# Shaping a minibinder against a TusA family sulfurtransferase

The target was a bacterial sulfurtransferase TusA family protein.

Target sequence: MFTQIGSRLEHFVEEKTKADKILDARGWSCPWCILKAESLLRLMEPGKVLEVLVTDPQIIRDLPSVLRQSNDQLIKVDQQRELYRLYVRRGEQKLSGA

Starting minibinder sequence: SRLRRDQRELLRLLREYEKLEGKDADRAFKRVAKFVNKLARRYRRRPRLRRIISLLAALSRGYKKYVKGGLVTPSDVAYSMRMYARQL

A model of the two together, with the target as the first chain:
Amino acid sequence: MFTQIGSRLEHFVEEKTKADKILDARGWSCPWCILKAESLLRLMEPGKVLEVLVTDPQIIRDLPSVLRQSNDQLIKVDQQRELYRLYVRRGEQKLSGA
Amino acid sequence: SRLRRDQRELLRLLREYEKLEGKDADRAFKRVAKFVNKLARRYRRRPRLRRIISLLAALSRGYKKYVKGGLVTPSDVAYSMRMYARQL
């Protein structure tokens, strides 16, 4: 939440959550948006962040349980009218060893 | 139980779909979609199952737009549908 002296400036900096990759799925029907987000996350290194743009509110209902199964984390959700902007951090994966 | 047999059959159809490419995969997916429609009718009065099957049905209906349209891969859709099928 805070990065600089003064609470107002610190809030500005935190509003710009950094993303390493962006999925623009506006206009998509979920569950398809969730499917695509999962497929992208599987290709990302742990700790990297996927930003997801979605207009189907079903993503709020369904995404958390899906991410829990993959150990990915929903770290931020912003909503501006019909737009959901989600930030998902790729979690540590259990090593397959292979 | 009938539900377990249906779950196994859906998973079998998805495995067959995933092994194929091109027109053969598209034809196999039509069999998946037809079976999902059957499940939707069979379990329409079971709320938890109805919810899961409606997600499977939504994926089936979007196949042309998202899979044949190149937005996702056949492997990705099979993976997702297996995840939902296992929740039956």

All structures and binding effects described here were predicted by computation, not measured in a laboratory.

## Helix 3 and the target's tryptophans

The first trial, p.Gly62Ser in the binder's helix 3, was predicted to impair binding. Gly62 had only grazed target Trp32. Serine formed a hydrogen bond with it, but binder Val77 lost contact with target Leu35, suggesting that even a small side chain here disturbed the fit. The starting design remained the template, meaning the best design so far, on which each new trial was built.

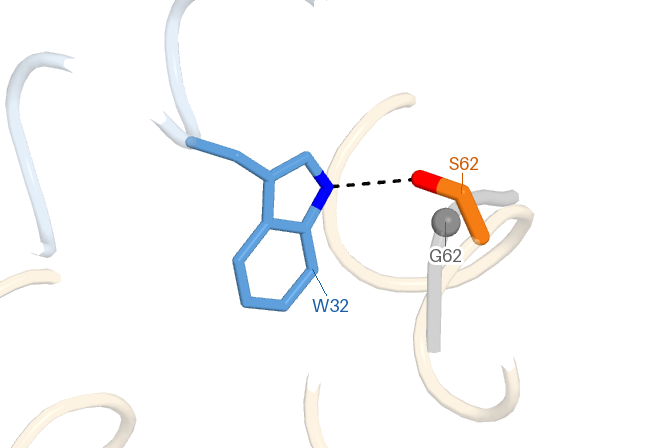
The p.Gly62Ser edit beside target Trp32, with the old residue in gray, the new side chain in orange and the target in blue. Dashes in these pictures mark polar contacts in a single prediction; the discussion ignores those that don't recur across predictions.

With p.Tyr66Gly and p.Val77Glu together, predicted affinity decreased sharply. Binder Tyr66 had rested against target Trp28 and Trp32 and hydrogen-bonded to the backbone of Ser29, while binder Val77, in helix 4, had met target Trp32 and Leu35. The variant could not be placed reliably on the target. Either removing a ring or pushing a charge into this hydrophobic patch could have been responsible.

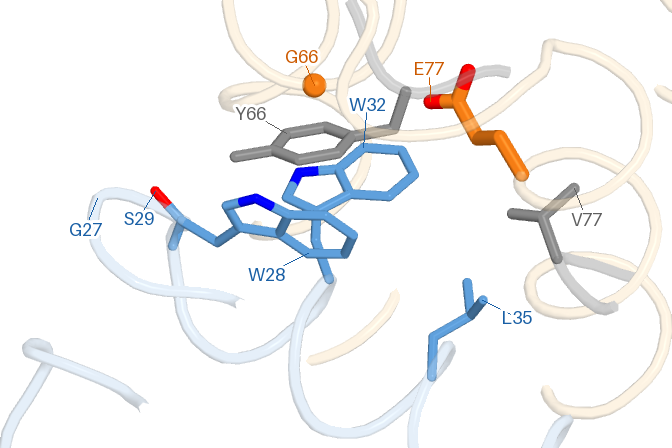
The p.Tyr66Gly and p.Val77Glu edits with target Trp28, Ser29, Trp32 and Leu35.

The pair p.Leu55His and p.Tyr66His was computed to be strongly unfavorable. In helix 3, Leu55 had leaned on target Pro31, whereas His55 merely brushed target Asp62. Binder His66 still reached target Trp32 but gave up Trp28 and the Ser29 hydrogen bond, and binder Val77 lost target Leu35. Histidine was probably too polar or too short at one or both sites.

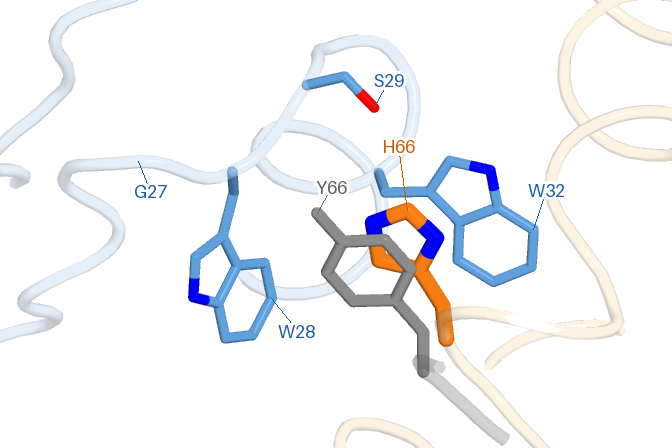
The p.Tyr66His edit near target Trp28, Ser29 and Trp32.

## Helix 4 and the loop leading into it

Combining p.Val67Ile with p.Asp76Ser decreased predicted affinity. At position 67 in helix 3, isoleucine touched target Trp32 just as valine had. In helix 4, Asp76 had lain against target Ser39 and formed a salt bridge with Arg42, but serine made only glancing contacts. The missing charge pair seemed the likelier cause, although the edits were not separated.

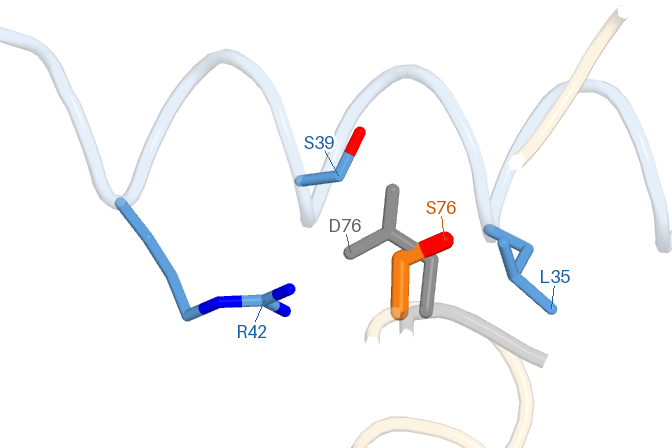
The p.Asp76Ser edit facing target Leu35, Ser39 and Arg42.

The next trial, p.Asp76Asn alone, was predicted to impair binding. Asparagine, similar in shape to aspartate but neutral, contacted target Leu35 and Ser39 and lost the salt bridge to Arg42. Together with the serine variant, this suggested that the negative charge itself mattered.

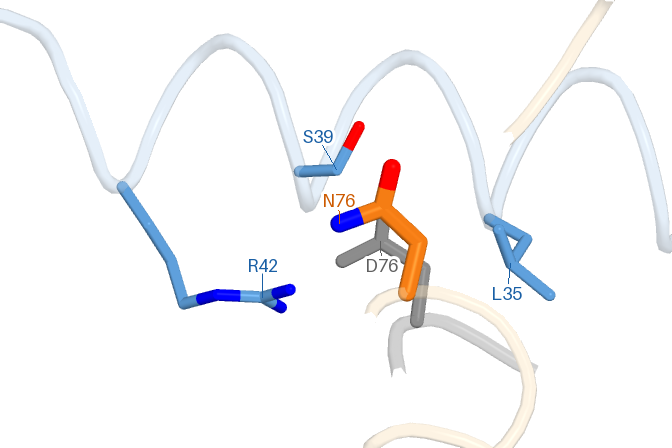
The p.Asp76Asn edit with target Leu35, Ser39 and Arg42.

In the binder's loop, p.Leu71Ile was computed to be unfavorable. Both residues touched target Trp28 and made a backbone hydrogen bond to target Lys36, so their own contacts did not explain the result. Binder Val77 did lose target Leu35, perhaps because isoleucine, which branches closer to the backbone, shifted the loop and the adjoining helix.

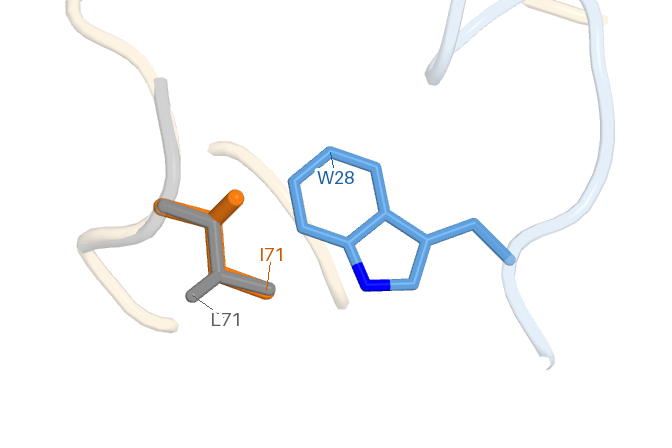
The p.Leu71Ile edit next to target Trp28.

With p.Ser80Leu in helix 4, predicted affinity increased. Serine had contacted only target Leu35, whereas leucine also reached target Ile34 and Val66, probably filling a hydrophobic space that the small, polar serine had left open. Elsewhere, binder Arg51 gained contact with target Arg61 and a salt bridge to Asp62, and binder Leu55 also met Asp62, although binder Val72 lost target Lys36. This variant replaced the starting design as the template.

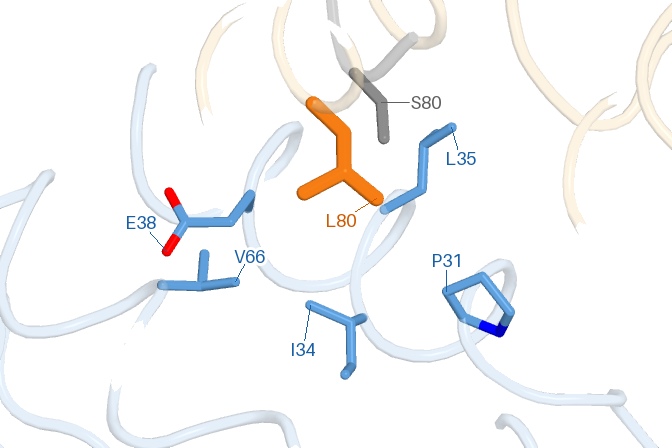
The p.Ser80Leu edit among target Pro31, Ile34, Leu35, Glu38 and Val66.

## Helix 3 and the surrounding scaffold

Together, p.Arg51Tyr and p.Leu55Phe were predicted to impair binding severely. Binder Tyr51 replaced the salt bridge to target Asp62 with a hydrogen bond, and Phe55 touched target Pro31 as well as Asp62. Some contacts appeared elsewhere, but the backbone hydrogen bonds linking binder Ala58 to target Trp32 and binder Met83 to target Gln69 disappeared, as did the contact of binder Val72 with target Trp28. One or both rings may have shifted how the binder sat.

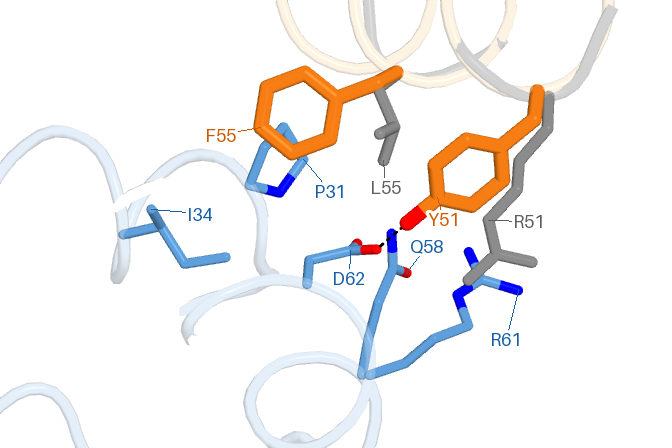
The p.Arg51Tyr and p.Leu55Phe edits near target Pro31, Arg61 and Asp62.

Predicted affinity decreased steeply with p.Leu59Gln in helix 3. Leucine had covered target Pro31 and Trp32, and glutamine kept only Pro31. The backbone hydrogen bond from binder Ala58 to Trp32 was also lost, along with the contacts of binder Arg51 with target Arg61 and binder Tyr84 with target Pro31. A polar amide appeared to be a poor partner for these largely nonpolar rings.

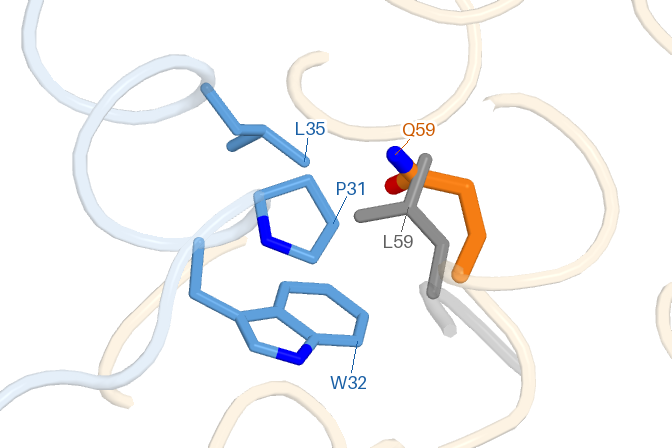
The p.Leu59Gln edit with target Pro31, Trp32 and Leu35.

A trial pairing p.Leu11Tyr in helix 1 with p.Ser60Val in helix 3 was computed to be favorable. Neither position touched the target consistently before or after, so the contacts offered no explanation. An effect on the binder's own fold was possible, but neither edit could be credited alone. Both joined Leu80 in the template.

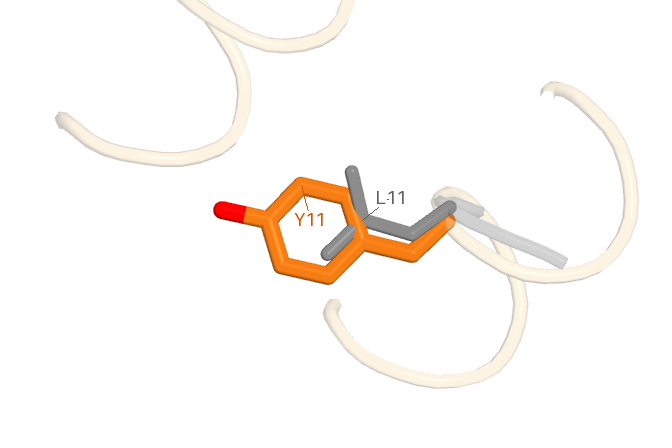
The p.Leu11Tyr edit, with no target residue near enough to be drawn.

After p.Arg51Pro in helix 3, predicted affinity was essentially unchanged. Proline lost the salt bridge to target Asp62 and made no lasting contact of its own, while binder Leu55 gained target Pro31. The salt bridge was apparently dispensable, or its loss was offset. The template kept Arg51.

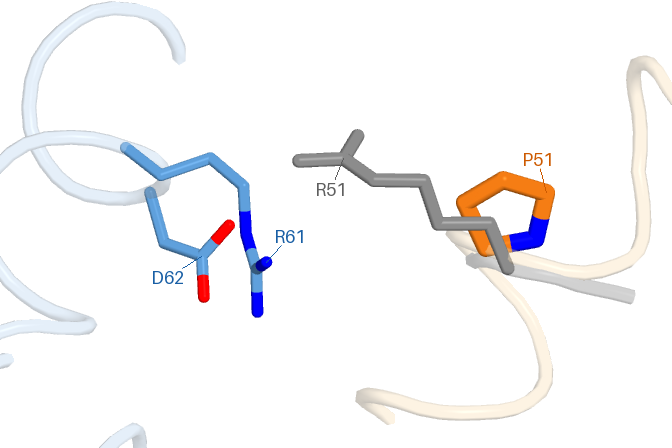
The p.Arg51Pro edit opposite target Arg61 and Asp62.

## The loop and its flanking helices

The loop edit p.Val72Phe was predicted to impair binding. Valine had nestled among target Trp28, Trp32 and Leu35, and phenylalanine added Lys36. However, binder Leu71 lost both its contact with Trp28 and its backbone hydrogen bond to Lys36, and binder Asp76 parted from target Ser39. The larger side chain seemed to crowd out its neighbors.

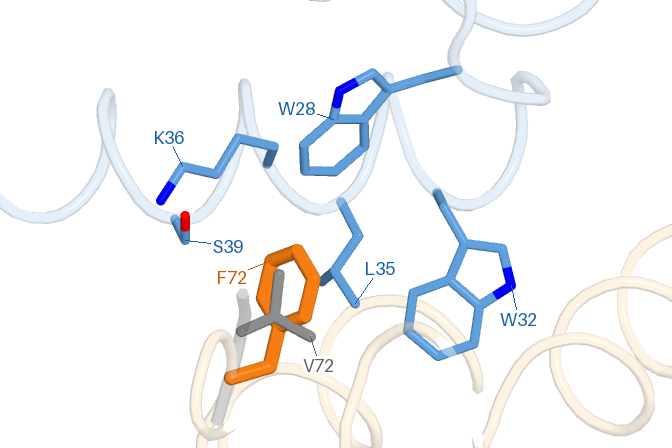
The p.Val72Phe edit among target Trp28, Trp32, Leu35, Lys36 and Ser39.

When p.Tyr66Phe was combined with p.Leu80Tyr, predicted affinity decreased greatly. Binder Phe66 retained target Trp28 and Trp32 but lacked the hydroxyl to bond with Ser29. Binder Tyr80 kept target Leu35 and Val66 and added Ile34 and Glu38, yet binder Met83 lost target Val66 and Ser70, and binder Arg86 lost its hydrogen bond to target Gln69. The missing hydroxyl, an oversized ring lifting helix 4, or both could have accounted for the drop.

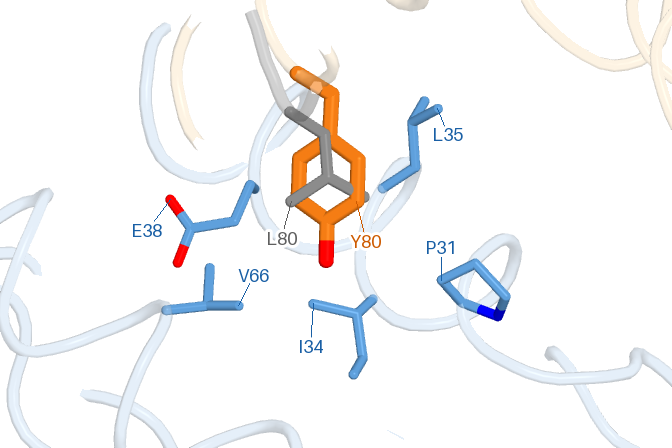
The p.Leu80Tyr edit with target Pro31, Ile34, Leu35, Glu38 and Val66.

Near the end of helix 4, p.Gln87Lys was computed to be about neutral. Glutamine had hydrogen-bonded to target Ser65, whereas lysine only skimmed Ser65 and Gln69. That bond probably contributed little, as is common where water can stand in for a polar partner. The edit was not carried forward.

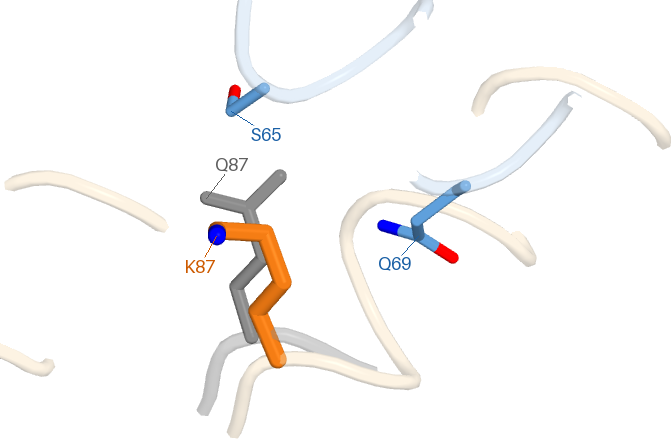
The p.Gln87Lys edit beside target Ser65 and Gln69.

The combination of p.Leu59Lys and p.Arg86Tyr was predicted to impair binding greatly. Binder Leu59 had lain over target Pro31 and Trp32, and Arg86 in helix 4 had hydrogen-bonded to target Gln69. No dependable bound arrangement emerged for the variant. A penalty for burying lysine would agree with the earlier glutamine result, though the edit at position 86 may also have contributed.

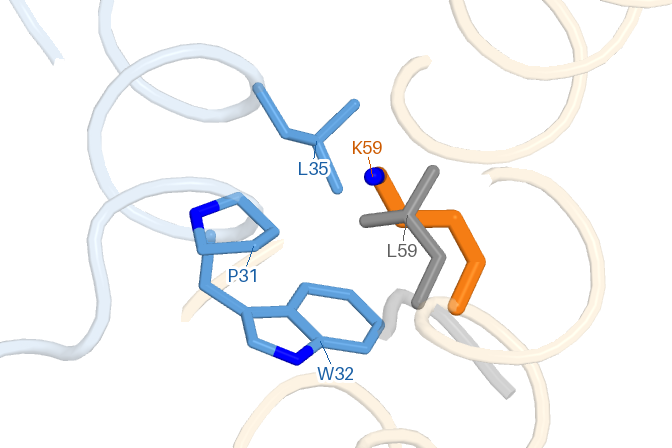
The p.Leu59Lys edit near target Pro31, Trp32 and Leu35.

In helix 4, p.Tyr79Phe left predicted affinity about where it was. Either ring lay against target Arg42, suggesting that the hydroxyl added little here. Tyr79 stayed in the template.

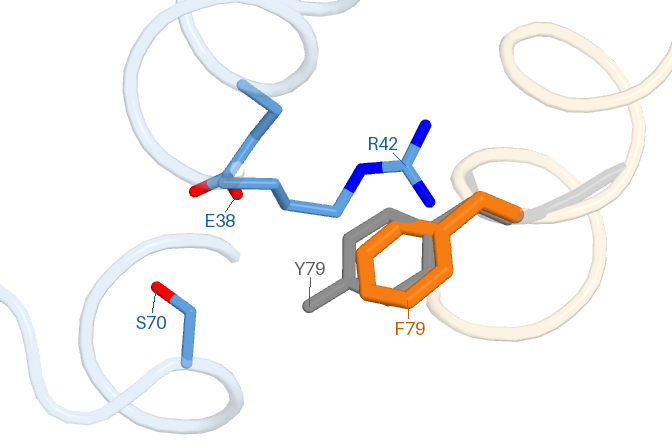
The p.Tyr79Phe edit with target Glu38, Arg42 and Ser70.

The helix 3 edits p.Ala58Phe and p.Tyr66Leu were together computed to be highly unfavorable. Binder Ala58 had sat against target Pro31 with a backbone hydrogen bond to Trp32, and binder Tyr66 had engaged target Trp28, Ser29 and Trp32. The variant's position on the target was too uncertain to read new contacts. Phenylalanine may have lacked room, and leucine offered neither tyrosine's ring nor its hydroxyl.

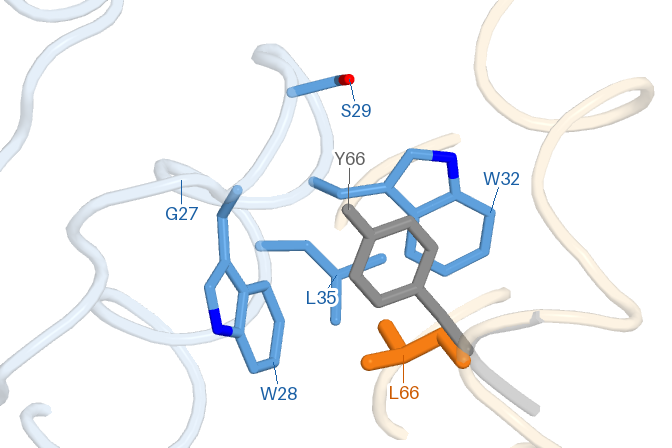
The p.Tyr66Leu edit, laid onto the template's pose, with target Trp28, Ser29 and Trp32.

## The whole interface

The best design carried p.Leu11Tyr, p.Ser60Val and p.Ser80Leu. It was predicted to bind far better than the starting design, and its interface was modelled with confidence.

Final sequence: SRLRRDQRELYRLLREYEKLEGKDADRAFKRVAKFVNKLARRYRRRPRLRRIISLLAALVRGYKKYVKGGLVTPSDVAYLMRMYARQL

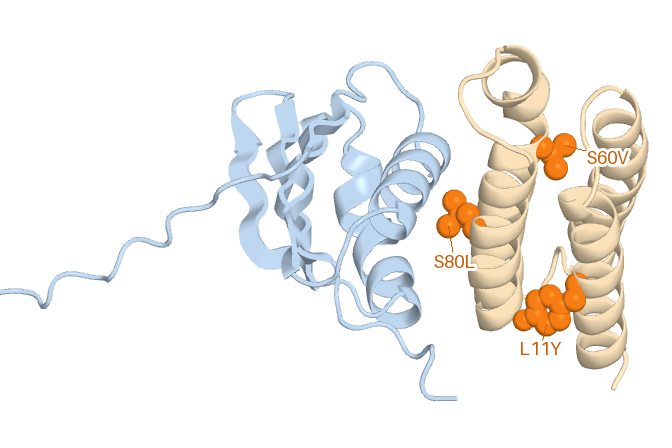
The final complex, with the target in pale blue, the binder in pale orange and the side chains that differ from the start as orange spheres.

The predictions favored a binder that closely covered the target's hydrophobic surface at Trp28, Pro31, Trp32, Leu35 and Val66. On the binder, that meant leucine at positions 59 and 80, leucine rather than isoleucine at 71, compact valine at 72 and glycine at 62. Beside this patch, they favored a negative charge at binder position 76, facing target Arg42. Binder Tyr66, with its ring and hydroxyl, also appeared important, as did small Ala58 and nonpolar Val77, although these were changed only in paired edits. Away from the interface, Tyr11 and Val60 were favored as a pair.

Binder positions 51, 79 and 87 tolerated the single edits tried. The predictions argued against putting polar or charged side chains on the hydrophobic patch, neutralizing Asp76, or adding bulky rings that gained contacts at their neighbors' expense.